Engineer: The target is fluoroacetyl-CoA thioesterase from Clostridiaceae: MDFSKLFKIGSTYVSEYIVKLEDTANFIGNKGVVMLSTPAMIKYMEYTTLHIVDNVIPENYRPVGTKIDVEHIKPIPVNMKVIIKVTLISIEGKKLRYNVEAFNEKNCKVGFGIYEQQIVNLEQFLNK

The starting design is a 123-residue nanobody: EVQLLESGGGEVQPGGSLRLSCAASGFAVEDNVMSWYRQAPGKQREWVSTIYPLGVTEYAESVKGRFTISRDNAKNTLYLQMSSLRAEDTAVYYCARRLFRFTPGPSDRPLVWGQGTLVTVKP

This is the structural model for those sequences.
Amino acid sequence: MDFSKLFKIGSTYVSEYIVKLEDTANFIGNKGVVMLSTPAMIKYMEYTTLHIVDNVIPENYRPVGTKIDVEHIKPIPVNMKVIIKVTLISIEGKKLRYNVEAFNEKNCKVGFGIYEQQIVNLEQFLNK
Amino acid sequence: EVQLLESGGGEVQPGGSLRLSCAASGFAVEDNVMSWYRQAPGKQREWVSTIYPLGVTEYAESVKGRFTISRDNAKNTLYLQMSSLRAEDTAVYYCARRLFRFTPGPSDRPLVWGQGTLVTVKP
């Protein structure tokens, strides 16, 4: 199957999340920093790409993250909203590239960058 | 409220044709991965065909060249055009919507099913 025919370049999805205690730097060992951690921001960026890729790929295939290159430039406190916007910017074979952005409740950018994933056949991937 | 209502089943002679319809409500057919499944008496439900949001189609090997999946987005309706029907095509045919899988939890992707429509190909 030609995977490029399943996707529309420029497809965009926006998600909103409430920053939970387990999403904070405090939870991962940086005691007292009850702000959105960089790993949790990245987790939410990856989750948001699934709304583009999972809705269109064949059942036996999965997206697997291969590269993340982001900047995390402003904090978001626990219990506040993080807004994630992802845009599919390219497809090369089974490799997908996204522009990823994160915003606070005031629509100030708090993070941005590039996320790449590869579509793999699940059975083949698990047997390697 | 999400609903899928199949129709168009009936009795047909071998070599005949039928068109099944699946009227959908509560979501847009064109934005979803939509499939047909069938279940013959005493057998497990099996995949027949899928249409993807951008119009790519897939078919089970047993129905390739005889069945065509399509949709009418204005009527929010999925179709299965069946031709060259055989006795082994006798089954209850189900329309299915593929749901988003990535909530935290189990591996199997949930599907929303219709009630089914019976197709009988006379021996």
């Amino acid at each position: 199957m030609d995977f490029s025919k399943l996707f529309k370049i420029g497809s965009t999805y926006v998600s909103e999340y409430i920053v939970k205690l387990e999403d904070t730097a405090n939870f991962i060992g940086n005691k007292g920093v009850v702000m959105l951690s960089t790993p949790a921001m990245i987790k939410y960026m990856e989750y948001t790409t699934l709304h583009i890729v999972d809705n269109v790929i064949p059942e036996n295939y999965r997206p697997v993250g291969t590269k993340i290159d982001v900047e995390h430039i402003k904090p978001i406190p626990v219990n506040m909203k993080v807004i994630i916007k992802v845009t599919l910017i390219s497809i090369e074979g089974k490799k997908l590239r996204y522009n990823v952005e994160a915003f606070n409740e005031k629509n100030c950018k708090v993070g941005f960058g590039i996320y790449e994933q590869q579509i793999v056949n699940l059975e083949q991937f698990l047997n390697k | 409220e999400v609903q899928l209502l199949e129709s168009g089943g009936g009795e047909v002679q071998p070599g005949g044709s039928l068109r099944l319809s699946c009227a959908a409500s509560g979501f847009a057919v064109e934005d979803n991965v939509m499939s047909w499944y069938r279940q013959a008496p005493g057998k497990q439900r099996e995949w027949v065909s899928t249409i993807y949001p951008l119009g790519v189609t897939e078919y089970a090997e047993s129905v390739k060249g005889r069945f065509t999946i399509s949709r009418d987005n204005a009527k929010n309706t999925l179709y299965l055009q069946m031709s060259s029907l055989r006795a082994e095509d006798t089954a209850v045919y189900y329309c299915a919507r593929r749901l988003f899988r990535f909530t935290p939890g189990p591996s199997d992707r949930p599907l929303v099913w219709g009630q089914g429509t019976l197709v009988t190909v006379k021996p």

How does it sit?

Analyst: Every structure and binding effect here is a computational judgment, not a measurement. Numbering is sequential along each chain, with no antibody scheme.

In the binder's CDR2, Tyr52, Pro53, Leu54 and Val56 cover a mostly hydrophobic patch around target Leu6, Phe7, Val56 and Pro58. In CDR3, Phe100 and Phe102 rest on the helix bearing target Leu50, while Arg98 and Arg101 engage the acidic stretch from target Asp54 to Glu59.

Engineer: What are the binder mutations Tyr52Val and Arg109Lys likely to do to binding?

Analyst: Likely diminish it greatly. Binder Tyr52 lies against target Leu6, Val56 and Pro58, whereas Arg109 has no consistent partner in this design. The mutant has no reliable pose. Valine may be too small to replace the ring, though the two mutations aren't separated.

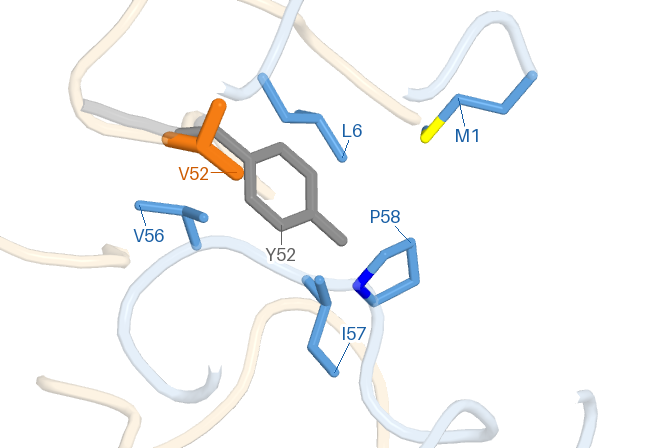
Tyr52Val is overlaid on the earlier pose near target Leu6, Val56 and Pro58, with the old side chain gray, the new one orange and target residues blue. The close-ups each come from a single predicted structure, whose polar contacts are dashed; some don't hold up in repeat predictions, and the text doesn't count them.

Engineer: What's the likely effect of Leu54Glu?

Analyst: Likely a large loss in binding. Binder Leu54 nestles against target Leu6 and Phe7, and with glutamate the binder can't be placed with confidence. Burying a charge against these nonpolar side chains is probably costly.

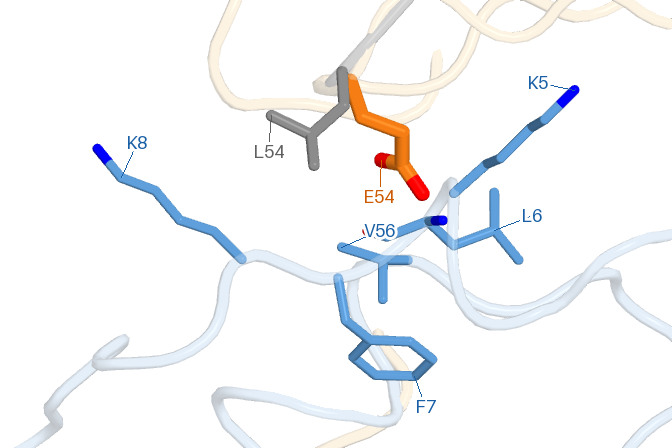
Leu54Glu is overlaid on the earlier pose beside target Leu6 and Phe7.

Engineer: How do Val33Tyr and Arg98Tyr affect affinity?

Analyst: Predicted affinity drops sharply. Binder Val33 only grazes target Asn55 and Val56, but Arg98 hydrogen-bonds to the backbone of target Asp54 and Ile57 and forms a salt bridge with Glu59. No dependable pose remains. Losing that network could explain it, as could crowding from a ring at position 33.

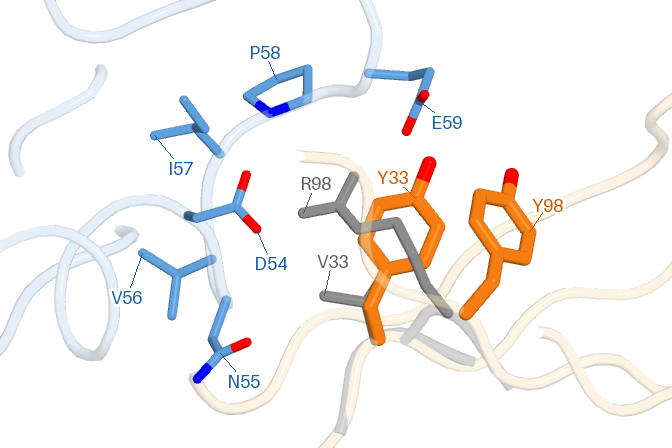
Arg98Tyr and Val33Tyr are overlaid on the earlier pose along target Asp54 through Glu59.

Engineer: Is the binder improved by Tyr52Phe with Leu54Asp?

Analyst: It appears not; modelled binding is far worse, and the pose becomes uncertain. Phenylalanine keeps the ring that meets target Leu6, Val56 and Pro58, while aspartate brings charge to the spot beside Leu6 and Phe7. That echoes Leu54Glu, but either mutation may contribute.

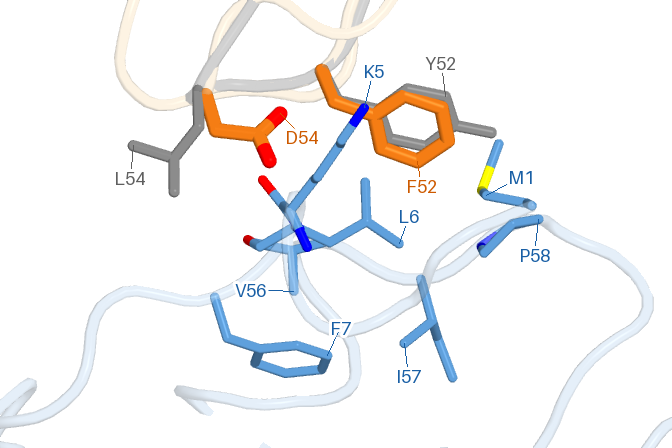
Leu54Asp and Tyr52Phe are overlaid on the earlier pose near target Leu6, Phe7, Val56 and Pro58.

Engineer: Would Val56Ala strengthen the binder's grip?

Analyst: No, it's predicted to weaken it. Binder Val56 leans on target Lys5 and Leu6, and the mutant finds no convincing placement. Removing two methyl groups presumably leaves that part of the patch poorly covered.

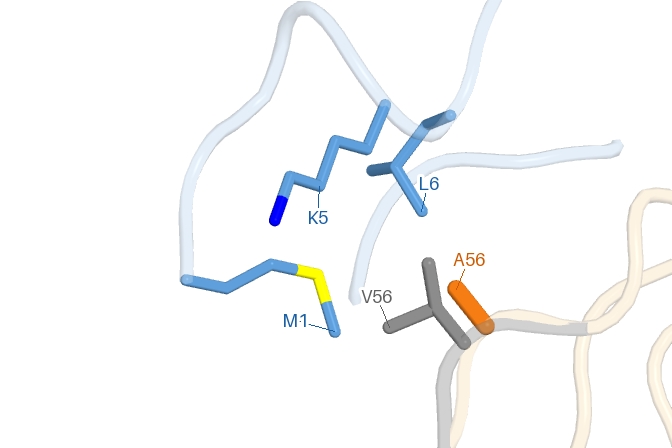
Val56Ala is shown with target Met1, Lys5 and Leu6.

Engineer: What are Tyr52Arg and Arg101Leu likely to do to binding?

Analyst: Likely diminish it severely, leaving no trustworthy pose. The first puts a charge where a ring meets the hydrophobic patch. The second removes binder Arg101's salt bridges to target Asp54 and Glu59, along with a possible repulsion from target Arg62. Either could be responsible, and the starting sequence remains the working design.

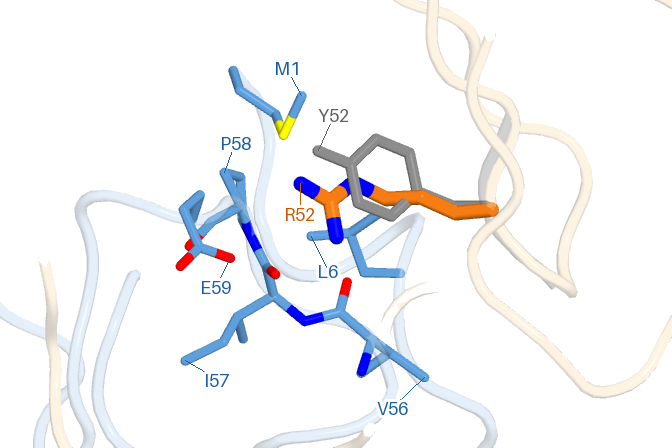
Tyr52Arg is overlaid on the earlier pose near target Leu6, Val56 and Pro58.

Engineer: What's the likely effect of Leu99Val with Phe100Arg?

Analyst: Likely a gain in binding, so this mutant becomes the working design. Binder position 99 has no stable contact before or after. Phe100 lies on target Leu50, His51 and Asp54, whereas Arg100 meets Asn55.

Elsewhere, binder Val56 reaches target Met1, and binder Arg109 now touches target Ile57 and hydrogen-bonds to the Pro58 backbone. Binder Arg101 loses its backbone hydrogen bond to target Asp54, its bridge to Glu59 and its packing against Arg62. The gain may reflect a resettled CDR3, but neither mutation can take sole credit.

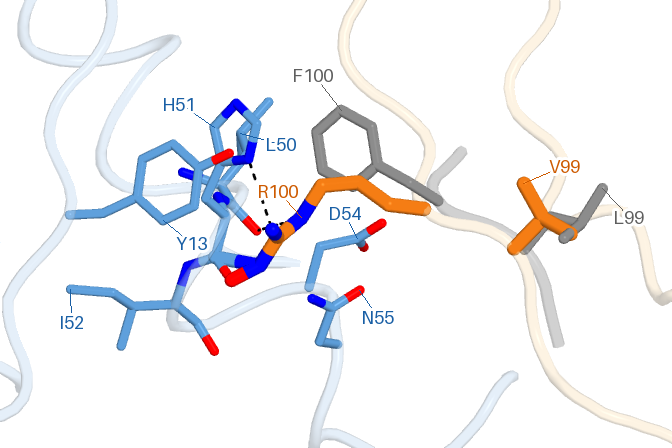
Phe100Arg and Leu99Val are shown with target Leu50, His51, Asp54 and Asn55.

Engineer: Evaluate the effect of Tyr52Phe alone on affinity.

Analyst: Computed affinity decreases. Binder Tyr52 now contacts target Met1, Leu6, Val56 and Pro58, and phenylalanine gives no reliable pose. The hydroxyl seems to matter, although no hydrogen bond appears that would explain why.

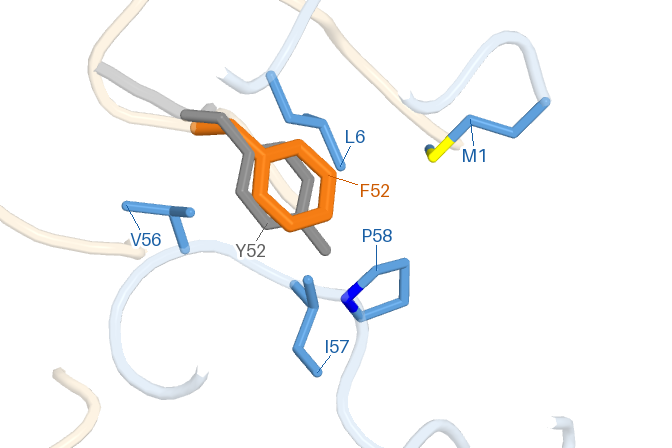
Tyr52Phe is shown among target Met1, Leu6, Val56 and Pro58.

Engineer: Is the binder improved by Thr103Ser with Pro104Gly?

Analyst: It appears so in the prediction, and both join the working design. Neither threonine nor serine at binder position 103 holds a steady contact. Pro104 presses against target Tyr47, which Gly104 merely brushes. These contacts don't explain the gain; a more flexible loop may seat its other residues better.

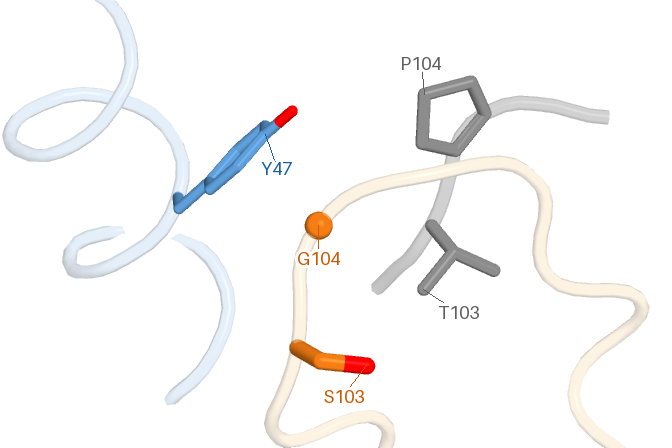
Pro104Gly and Thr103Ser are shown near target Tyr47, with the old binder overlaid on the new pose.

Engineer: Would Pro53Ile with Arg109Met strengthen the grip?

Analyst: No, the expected grip is much weaker, with no clear pose. Binder Pro53 sits against target Val56. Arg109 by now forms a salt bridge with target Asp54 and hydrogen-bonds to the backbone of Pro58, Glu59 and Tyr61. Methionine's side chain can do neither, and replacing proline may also reshape CDR2.

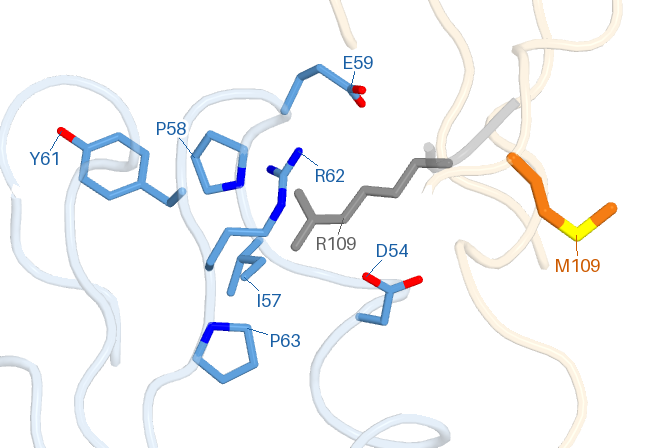
Arg109Met is shown with target Asp54, Pro58, Glu59 and Tyr61.

Engineer: What are Arg100Gly and Gly104Pro likely to do to binding?

Analyst: Likely diminish it. Binder Arg100 rests on target Asn55, while glycine only skims Asp54 and Asn55, and proline at 104 loses the light touch on target Tyr47. The pose shifts: binder Arg101 regains its backbone hydrogen bond to target Asp54 and its bridge to Glu59, but nears the like-charged Arg62. Binder Arg109 loses its bridge to target Asp54, its packing on Ile57 and its bond to Pro58. This suggests the arrangement using Arg109 is preferable.

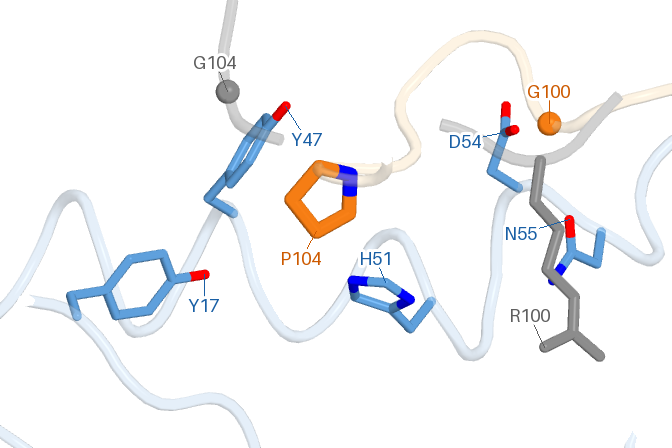
Arg100Gly and Gly104Pro are shown with target Tyr47, Asp54 and Asn55.

Engineer: What's the likely effect of Arg98Glu with Gly105Tyr?

Analyst: Likely a large loss in binding, without a credible pose. Glutamate can't donate binder Arg98's hydrogen bonds to the target backbone, and it would probably repel that arginine's partner, target Glu59. Binder Gly105 hardly reaches target Tyr47, and a bulky replacement might also strain the loop.

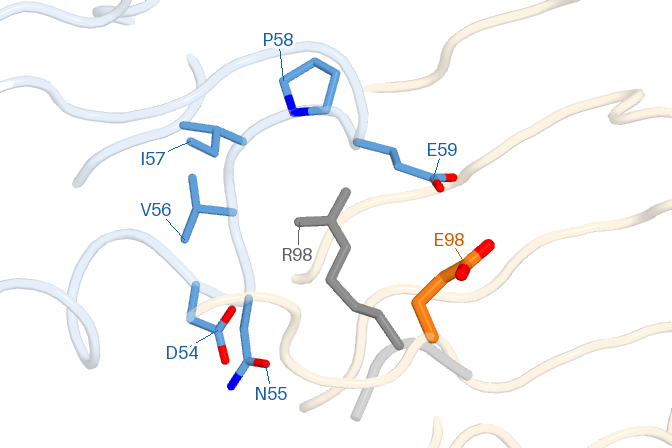
Arg98Glu is shown with target Asp54, Ile57 and Glu59.

Engineer: How do Pro53Tyr and Leu54Asp affect affinity?

Analyst: Predicted affinity falls steeply. Binder Pro53 contacts target Val56, and Leu54 contacts target Leu6, Phe7 and Lys8; the mutant can't be placed reliably. An acid at 54 again accompanies a loss despite the nearby lysine, though tyrosine may also fit poorly.

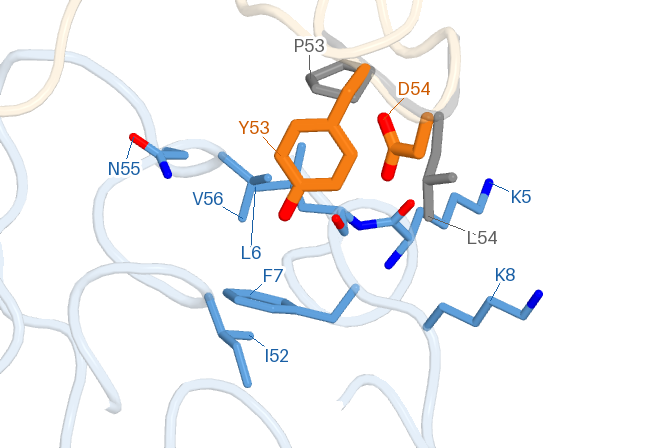
Leu54Asp and Pro53Tyr are overlaid on the earlier pose near target Leu6, Phe7, Lys8 and Val56.

Engineer: Is the binder improved by Arg100Phe?

Analyst: It appears so; modelled binding improves, and this becomes the working design. Where arginine meets only target Asn55, phenylalanine spans Leu50, His51, Asp54 and Asn55. Binder Phe102 gains target Tyr47 and Leu50, binder Arg98 moves a backbone bond from target Asp54 to Asn55, and binder Arg109 stops packing against target Glu59 and Arg62.

The ring probably covers the helix better. The earlier gain with Phe100Arg may therefore owe more to Leu99Val, though the loop has changed in between.

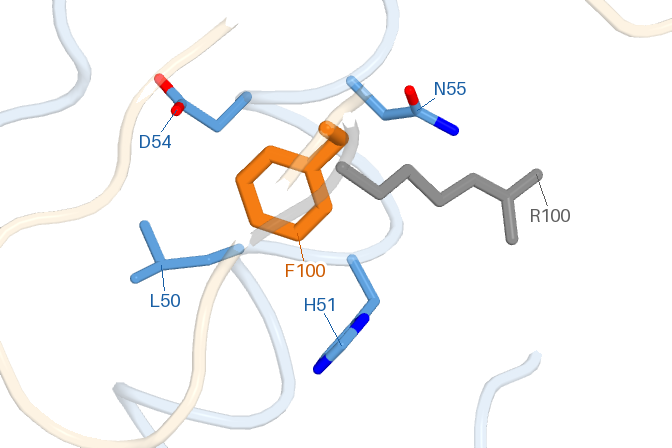
Arg100Phe is shown with target Leu50, His51, Asp54 and Asn55.

Engineer: Would Tyr52Phe with Phe100Gly strengthen the grip?

Analyst: No, it's predicted to weaken it greatly, and no firm pose emerges. Glycine removes the ring covering the target helix, while Tyr52Phe, on the patch around target Leu6, is already unfavorable alone. Disturbing both regions plausibly compounds the loss.

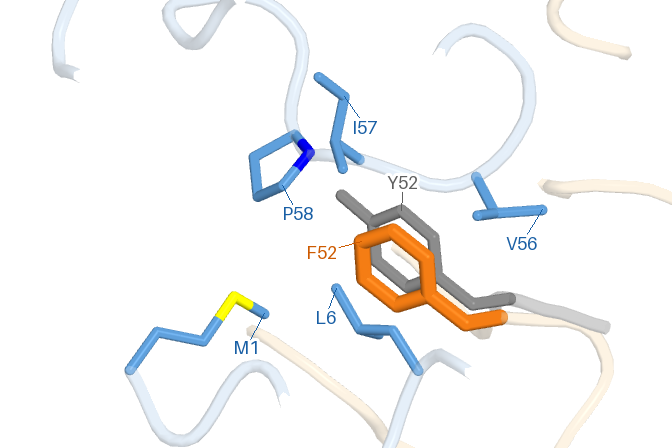
Tyr52Phe is shown beside target Met1, Leu6, Val56 and Pro58.

Engineer: Which design comes out best overall?

Analyst: The one carrying Leu99Val, Thr103Ser and Pro104Gly, with Phe100 restored: EVQLLESGGGEVQPGGSLRLSCAASGFAVEDNVMSWYRQAPGKQREWVSTIYPLGVTEYAESVKGRFTISRDNAKNTLYLQMSSLRAEDTAVYYCARRVFRFSGGPSDRPLVWGQGTLVTVKP

Its predicted binding is far better than the start's, with moderate confidence in the interface.

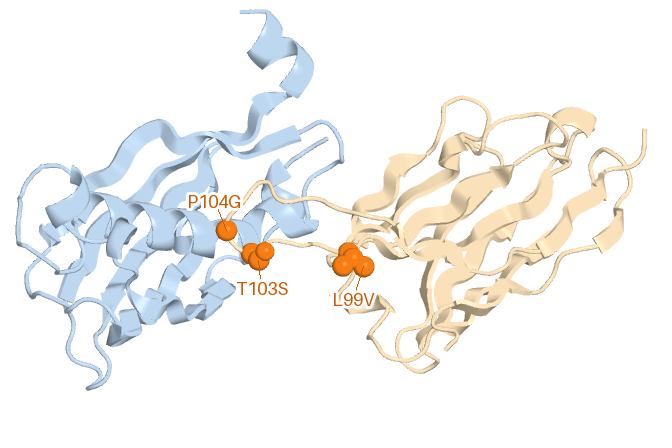
The final complex shows the target in pale blue and the binder in pale orange, with side chains that differ from the start as orange spheres.

Engineer: What does this target want from a binder?

Analyst: The predictions favor uncharged, close packing on the patch around target Leu6, supplied by binder Tyr52, Pro53, Leu54 and Val56. They favor aromatic rings at binder 100 and 102 against the helix, and arginines at 98 and 109 to engage target Asp54, Glu59 and the nearby backbone. Support for Pro53 and those arginines comes from contacts and paired mutations, and for Phe102 from contacts alone.

Small residues at binder 103 and 104 are favored as a pair. In the final model, the Gly104 backbone hydrogen-bonds to target Tyr47, and binder Ser107 to target Asp54.

The predictions argue against acids at binder 54 or 98, trimming binder Val56 to alanine, glycine at 100, and replacing Tyr52, even with phenylalanine.